Side-chain replacements in a nanobody against a DUF4288 protein

The starting design was a 122-residue nanobody that sat with its CDR3 running alongside a strand of the target, a DUF4288 domain-containing protein from Pseudomonadota. All structures and binding outcomes here were predicted by computer, not measured.

Target sequence: MWYSAHLIFYFVVESQDSVLVHENVHLIDAVDDDAANEQAVRIGKEGEDLNENGTLFLNEQPAQYRFAGVRKVISVETTPDTAVEKIVSGVEVTYSQFEVDNLSEVMQLAHGDFVDVLYRE

Starting nanobody: QVQLQESGGGLVQAGGSLRLSCAKSGRGIRINKMGWFRQAPGKEREFVAAISWDGSETNYADSVKGRFTILRDKGMNTAYLQMNSLEPEDTAVYYCAAIPTSPDGRDTVTFWGQGTQVTVSS

Co-folded model of the target and the binder:
């Protein structure tokens, strides 16, 4: 059974005014919701970079890349098949829900412009 | 953790060629580009060449255009820098870099390799 997991990662530098966050989405094959969540947590922990070798930089500052947690795990619709579930072109694998102030901002968001949003889900 | 391993540096006569390799390994932030930078003694690190992860885009510093070629190996997570017509001015430590996506251009994340020495004798 396929799932989409939303993992939250963030950068830590010595001096920063704000925090750069990544929401990384992973496909997971698991037997149930609990197993999918456990795999998502393992992926998150394994995806950390504590910069032990001094190779990772954010804006020329040494940085760590830390896992904050799993925000969401959603089952993915697949075709019924005897041995292998398939993900086909056009299937919805995940979604995010935001709020903006007006319809003009909806169009800006759709065109990839910078838009302030309230991230709800 | 993402790690980068450079190889292929060394001593070469002017007019000669070298091929540098950079192998990416480990888990972590998804990489969008790989590239090469160099630093000569007493100078700042400068851009040399970069290639996108799908191989569709390449960029070169003006000083190396036509002489250097950046390539990638599909399936091996490896970038190469073929350096032809080498000049003494190309002498530097060459660093591999792996660069995640920065869609808005506000922030730059970079993974650096340890560097490999290239020395071009006259």
């Amino acid at each position: 059974m396929w799932y989409s997991a939303h993992l939250i990662f963030y950068f830590v530098v010595e001096s920063q005014d704000s925090v750069l966050v990544h929401e990384n989405v992973h496909l997971i094959d698991a037997v149930d919701d609990d197993a999918a969540n456990e795999q998502a947590v393992r992926i998150g922990k394994e995806g950390e970079d504590l910069n032990e070798n001094g190779t990772l930089f954010l804006n020329e500052q040494p940085a760590q890349y830390r896992f904050a947690g799993v925000r969401k795990v959603i089952s993915v619709e697949t075709t019924p098949d005897t041995a292998v579930e398939k993900i086909v072109s056009g299937v919805e694998v995940t979604y995010s829900q935001f709020e903006v102030d007006n319809l003009s901002e909806v169009m800006q968001l759709a065109h990839g412009d910078f838009v302030d949003v309230l991230y709800r889900e | 953790q993402v790690q980068l391993q450079e190889s292929g540096g060394g001593l070469v006569q002017a007019g000669g060629s070298l091929r540098l390799s950079c192998a990416k390994s480990g888990r972590g932030i998804r990489i969008n580009k790989m590239g090469w930078f160099r630093q000569a003694p007493g100078k700042e690190r400068e851009f040399v060449a970069a290639i996108s992860w799908d191989g569709s885009e390449t960029n070169y510093a003006d000083s190396v255009k036509g002489r250097f070629t950046i390539l990638r190996d599909k399936g091996m997570n490896t970038a190469y820098l073929q350096m032809n017509s080498l000049e003494p001015e190309d002498t530097a430590v060459y660093y591999c870099a792996a660069i995640p996506t920065s869609p808005d251009g506000r922030d730059t994340v970079t993974f650096w390799g340890q560097g490999t020495q290239v020395t071009v004798s006259s």

Numbering is sequential along each chain, with no antibody scheme. Binder Thr108, Thr110 and Trp112 made backbone-to-backbone hydrogen bonds with target Asn59, Phe57 and Thr55, respectively, and Trp112 also rested on Phe57. Binder Val109 lay against target Phe11, binder Phe111 against target Leu56, and Ile29 of CDR1 against target Phe11 and Tyr65. Binder Gln1, Asp104 and Asp107 met target loops at Asp49, Phe114 and Leu20.

The first variant was Thr108→Lys in CDR3, where threonine hydrogen-bonded to target Asn59 through the backbone. The predicted verdict was essentially unchanged binding. Lysine kept those bonds and added a salt bridge to target Glu60, perhaps worth little because water competes for both charges. It was not kept.

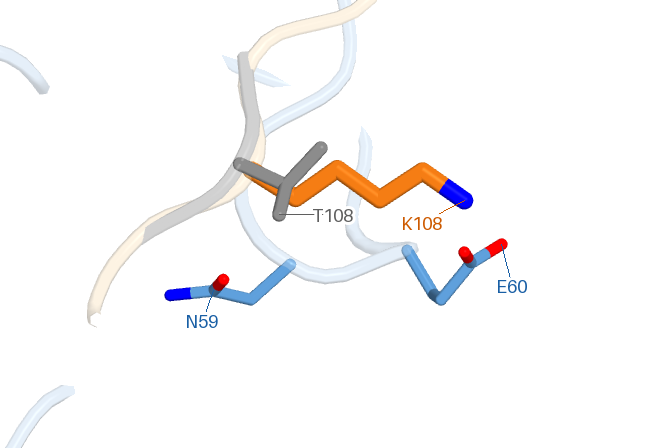
Thr108→Lys near target Asn59 and Glu60, with the old side chain gray, the new one orange and target residues blue. Here and below, any dashes link polar atoms that lie close in one sampled model; only those that persist from model to model count as bonds in the text.

Asp104→Phe altered a CDR3 residue that rested on target Phe114. The modelled grip loosened. The new ring only grazed Phe114, suggesting that the loop did not position it for aromatic stacking, and Asp104 stayed.

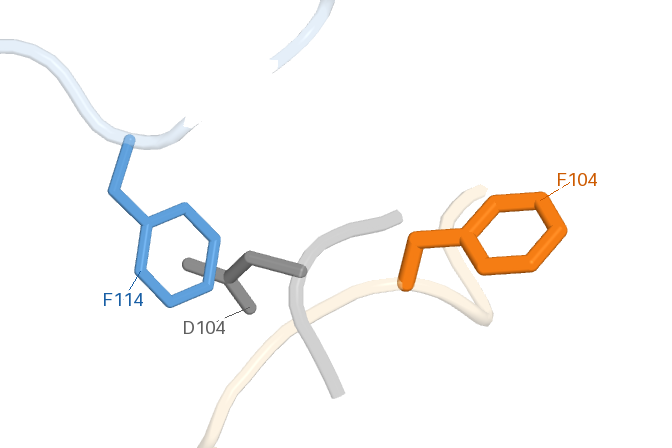
Asp104→Phe beside target Phe114.

Val109→Met put a longer, flexible side chain where valine touched target Phe11. What it produced in the prediction was about the same binding. Methionine reached target His22 as well as Phe11, but the cost of ordering it may have cancelled the extra contact. It was set aside.

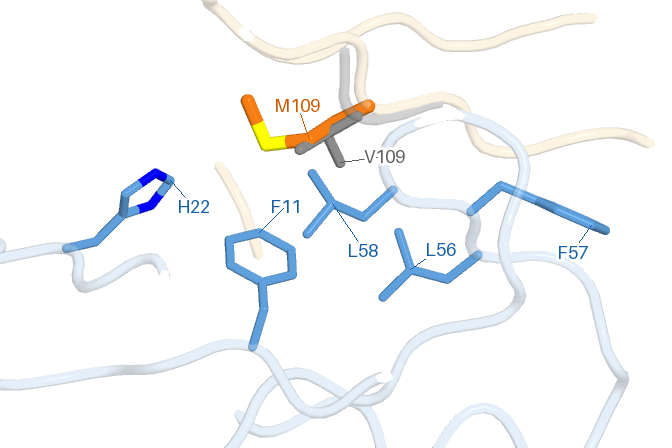
Val109→Met with target Phe11, His22, Leu56, Phe57 and Leu58.

Gly28→Met changed a CDR1 residue that just brushed target Gly47. As far as predicted binding went, it was neutral. Methionine found no lasting partner, and binder Ile29 lost its contacts with target Phe11 and Tyr65. Binder Arg27 gained a hydrogen bond to Tyr65 and binder Trp112 settled against target Thr55, so gains and losses may have balanced. Glycine was retained.

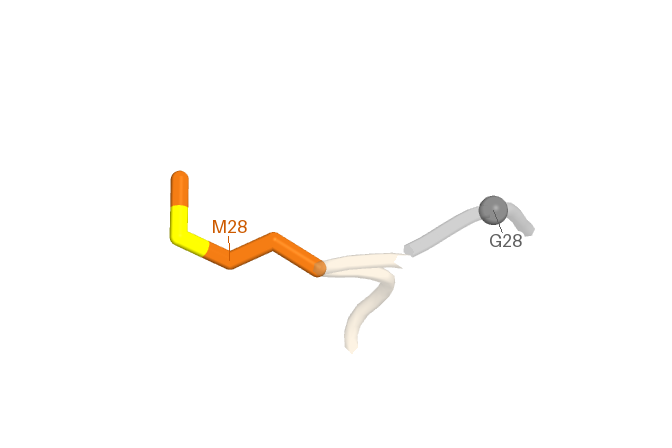
Gly28→Met, with the old binder laid onto the new pose.

Thr108→Ser removed a methyl group from the residue paired with target Asn59. The computed result was a draw, and threonine stayed. The backbone bonds survived, and binder Asp107 picked up a contact with target Leu58. Together with the lysine result, this suggested that position 108 worked mainly through its backbone.

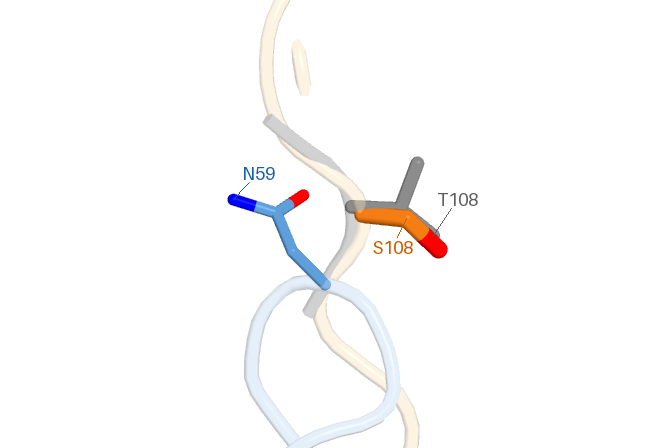
Thr108→Ser beside target Asn59.

Val109→Ile added one carbon to the side chain lying against target Phe11. The verdict was improved predicted binding, making this the best design so far. Isoleucine had the same partner, so the contacts alone did not explain the gain. It may have filled the hydrophobic space more snugly while keeping the strand-friendly beta branch that methionine lacks. Ile109 was carried forward.

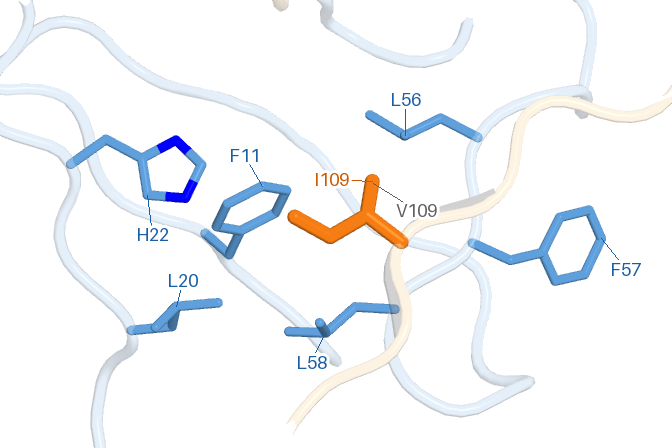
Val109→Ile with target Phe11, Leu20, His22 and Leu56 to Leu58.

On the Ile109 design, Asp104→Phe again replaced the aspartate resting on target Phe114. The predicted hold on the target slackened. Phenylalanine only skimmed target Gly112 and Phe114, and new contacts from binder Asp107 to target Leu58 and Asn59 apparently did not compensate. The replacement was dropped.

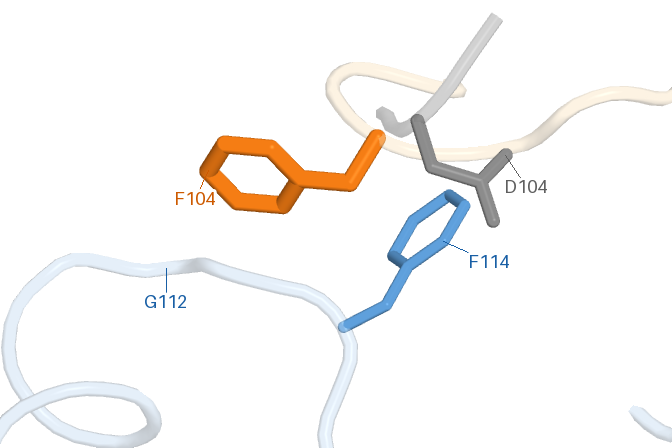
Asp104→Phe with target Gly112 and Phe114.

Arg106→Phe changed another CDR3 residue, which in the best design so far also leaned on target Phe114. It produced weaker computed binding and was not kept. The ring still met Phe114, and binder Asp107 gained a contact with target Leu58, so the contacts gave no clear reason. Arginine's charge or flexibility may have suited this loop better.

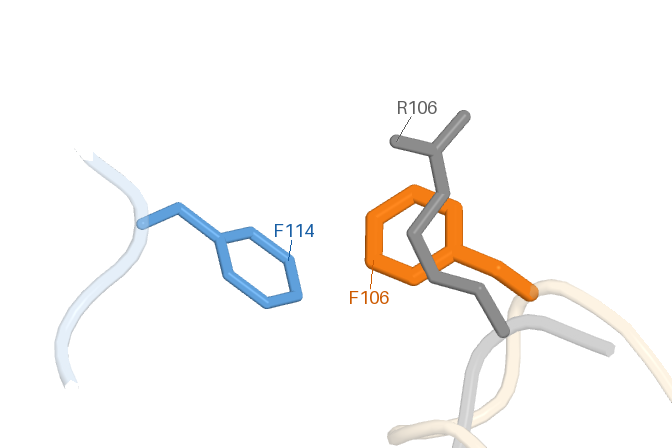
Arg106→Phe beside target Phe114.

Ile29→Val shortened the CDR1 side chain that touched target Phe11 and Tyr65. For modelled binding, this was detrimental. Valine reached both rings, but with one carbon fewer it probably fitted against them less fully. Ile29 remained.

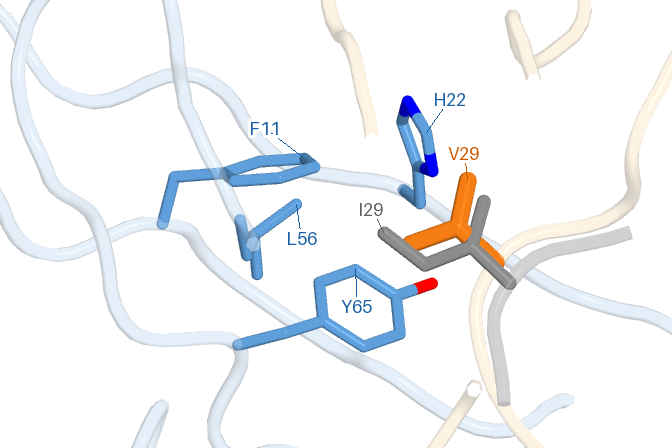
Ile29→Val with target Phe11, His22, Leu56 and Tyr65.

Asp107→Leu replaced a CDR3 residue that lay against target Leu20 and hydrogen-bonded to target Asn59. The prediction was a large loss. Leucine held no stable contact with the target, and binder Arg106 came away from target Phe114. Although similar in size to aspartate, leucine has no side-chain hydrogen-bonding group, and that polar link may have helped position the loop. Aspartate stayed.

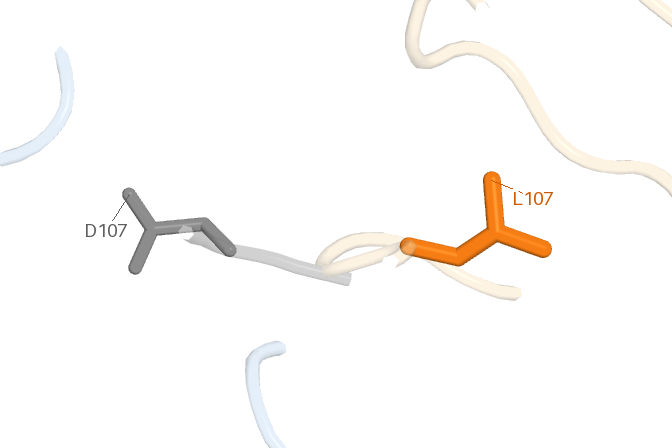
Asp107→Leu, with the old binder superimposed on the new pose.

Asp107→Arg put a long, positive side chain in place of the same aspartate, next to target Leu20 and Asn59. The computed verdict was sharply reduced binding, and the variant was discarded. It could not be placed reliably on the target, so its contacts could not be interpreted. With both leucine and arginine faring badly, the position seemed to need aspartate's short reach, its negative charge, or both.

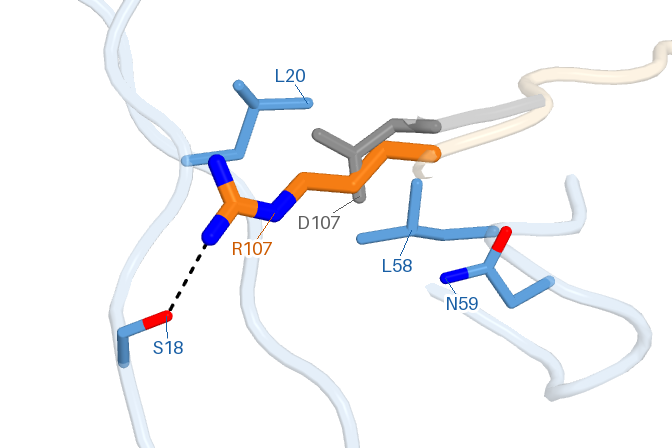
Asp107→Arg with target Ser18, Leu20, Leu58 and Asn59.

Asp104→Met gave the binder a flexible, nonpolar side chain where aspartate met target Phe114. Its expected grip weakened, so Asp104 was retained. Methionine made only glancing contact with target Gly112 and Phe114, much as phenylalanine had. A small polar residue probably suited this spot better than a larger greasy one.

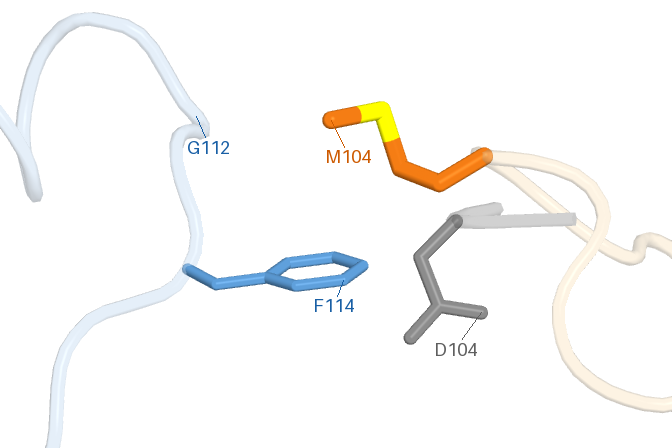
Asp104→Met with target Gly112 and Phe114.

Phe111→Ile exchanged the CDR3 ring lying on target Leu56 for a smaller, branched side chain. This left predicted binding about where it was. Isoleucine kept the Leu56 contact, and binder Asp107 added one with target Leu58. Hydrophobic contact seemed sufficient here without an aromatic ring, but with no gain, Phe111 stayed.

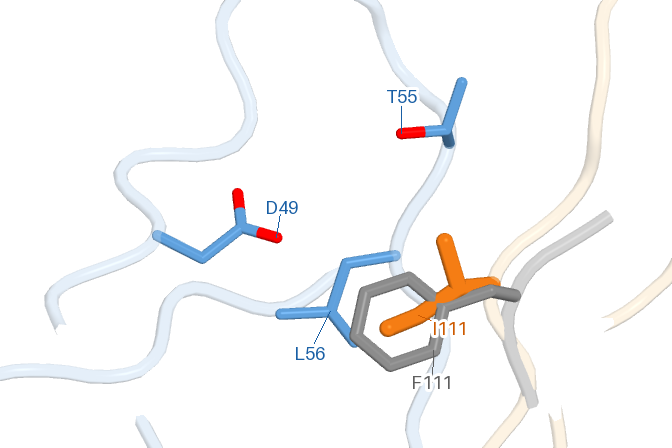
Phe111→Ile with target Asp49, Thr55 and Leu56.

Arg106→Trp introduced a double ring where arginine leaned on target Phe114. As far as predicted binding went, it was strongly detrimental. Tryptophan made no persistent contact, and binder Asp107 lost target Leu20. Binder Ile109 now touched Leu20 and binder Ile29 reached target Leu56, suggesting that the bulky ring had forced a rearrangement. Neither aromatic residue had matched arginine, which was kept.

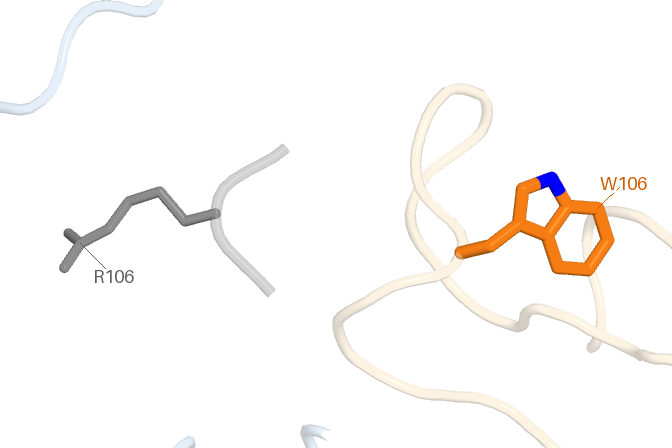
Arg106→Trp, with the old binder overlaid on the new pose.

Pro100→His changed a CDR3 residue that had no regular contact with the target. The prediction came back as a gain, and the variant carrying His100 and Ile109 became the best design so far. Histidine did not engage the target steadily either, and binder Arg106 lost its contact with target Phe114, so the contacts did not explain the result. Removing proline's backbone constraint may have let CDR3 settle more comfortably.

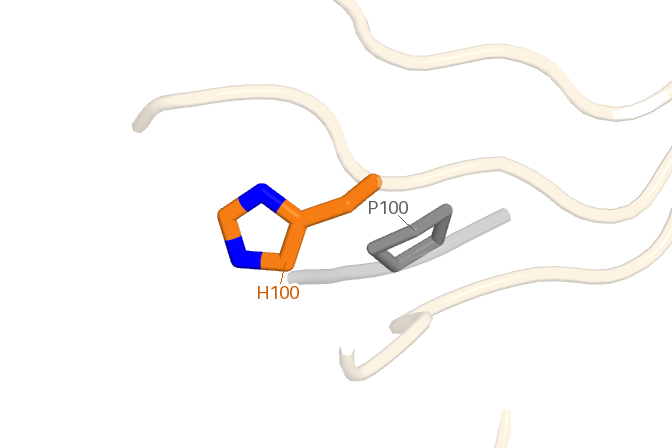
Pro100→His in the binder's CDR3.

Ile109→Val restored the original residue where isoleucine touched target Phe11, leaving His100 in place. The verdict was greatly reduced predicted binding, and Ile109 stayed. No dependable bound arrangement emerged, so no particular lost contact could be blamed. This variant differed from the start only by His100, which suggested that histidine could not stand in for Ile109 and might depend on it.

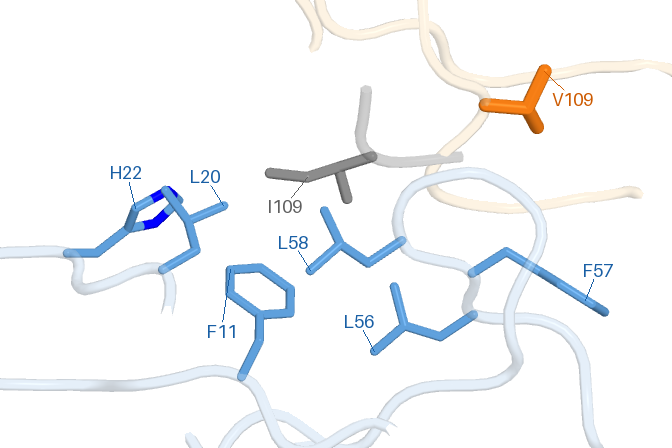
Ile109→Val laid onto the earlier design's pose, with target Phe11, Leu20, His22 and Leu56 to Leu58.

The best design overall carried Pro100→His and Val109→Ile. It was predicted to bind far better than the start, although its modelled interface was only moderately confident.

Final nanobody: QVQLQESGGGLVQAGGSLRLSCAKSGRGIRINKMGWFRQAPGKEREFVAAISWDGSETNYADSVKGRFTILRDKGMNTAYLQMNSLEPEDTAVYYCAAIHTSPDGRDTITFWGQGTQVTVSS

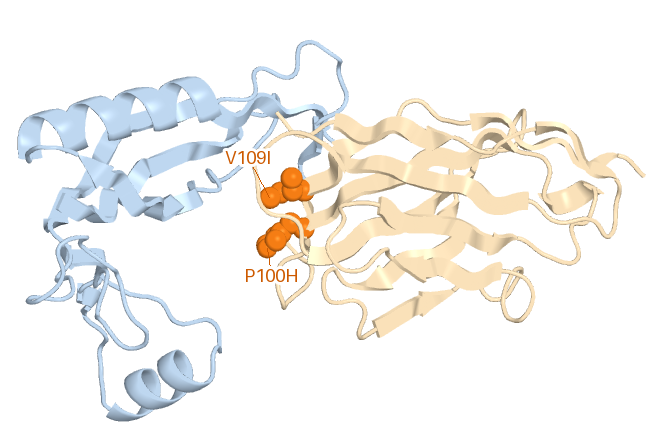
The whole final complex, with the target pale blue, the binder pale orange, and the His100 and Ile109 side chains as orange spheres.

For this target, the predictions favored a binder whose positions 108, 110 and 112 paired through the backbone with target Asn59, Phe57 and Thr55, with closely fitted hydrophobic side chains alongside. Isoleucine was preferred at binder 109, against target Phe11, and at binder 29, against target Phe11, Leu56 and Tyr65. Binder 111 accepted phenylalanine or isoleucine on target Leu56, and binder 108 tolerated threonine, serine or lysine.

Earlier in CDR3, the predictions favored aspartate at 104 beside target Phe114 and at 107 beside target Leu20, although the hydrogen bond from Asp107 to target Asn59 was not among the final contacts. They also preferred arginine over aromatics at 106 and, with Ile109 present, histidine over proline at 100. The replacements to avoid were valine at 29 or 109, leucine or arginine at 107, and large hydrophobic residues at 104 or 106, however inviting the target's nearby Phe114 looked.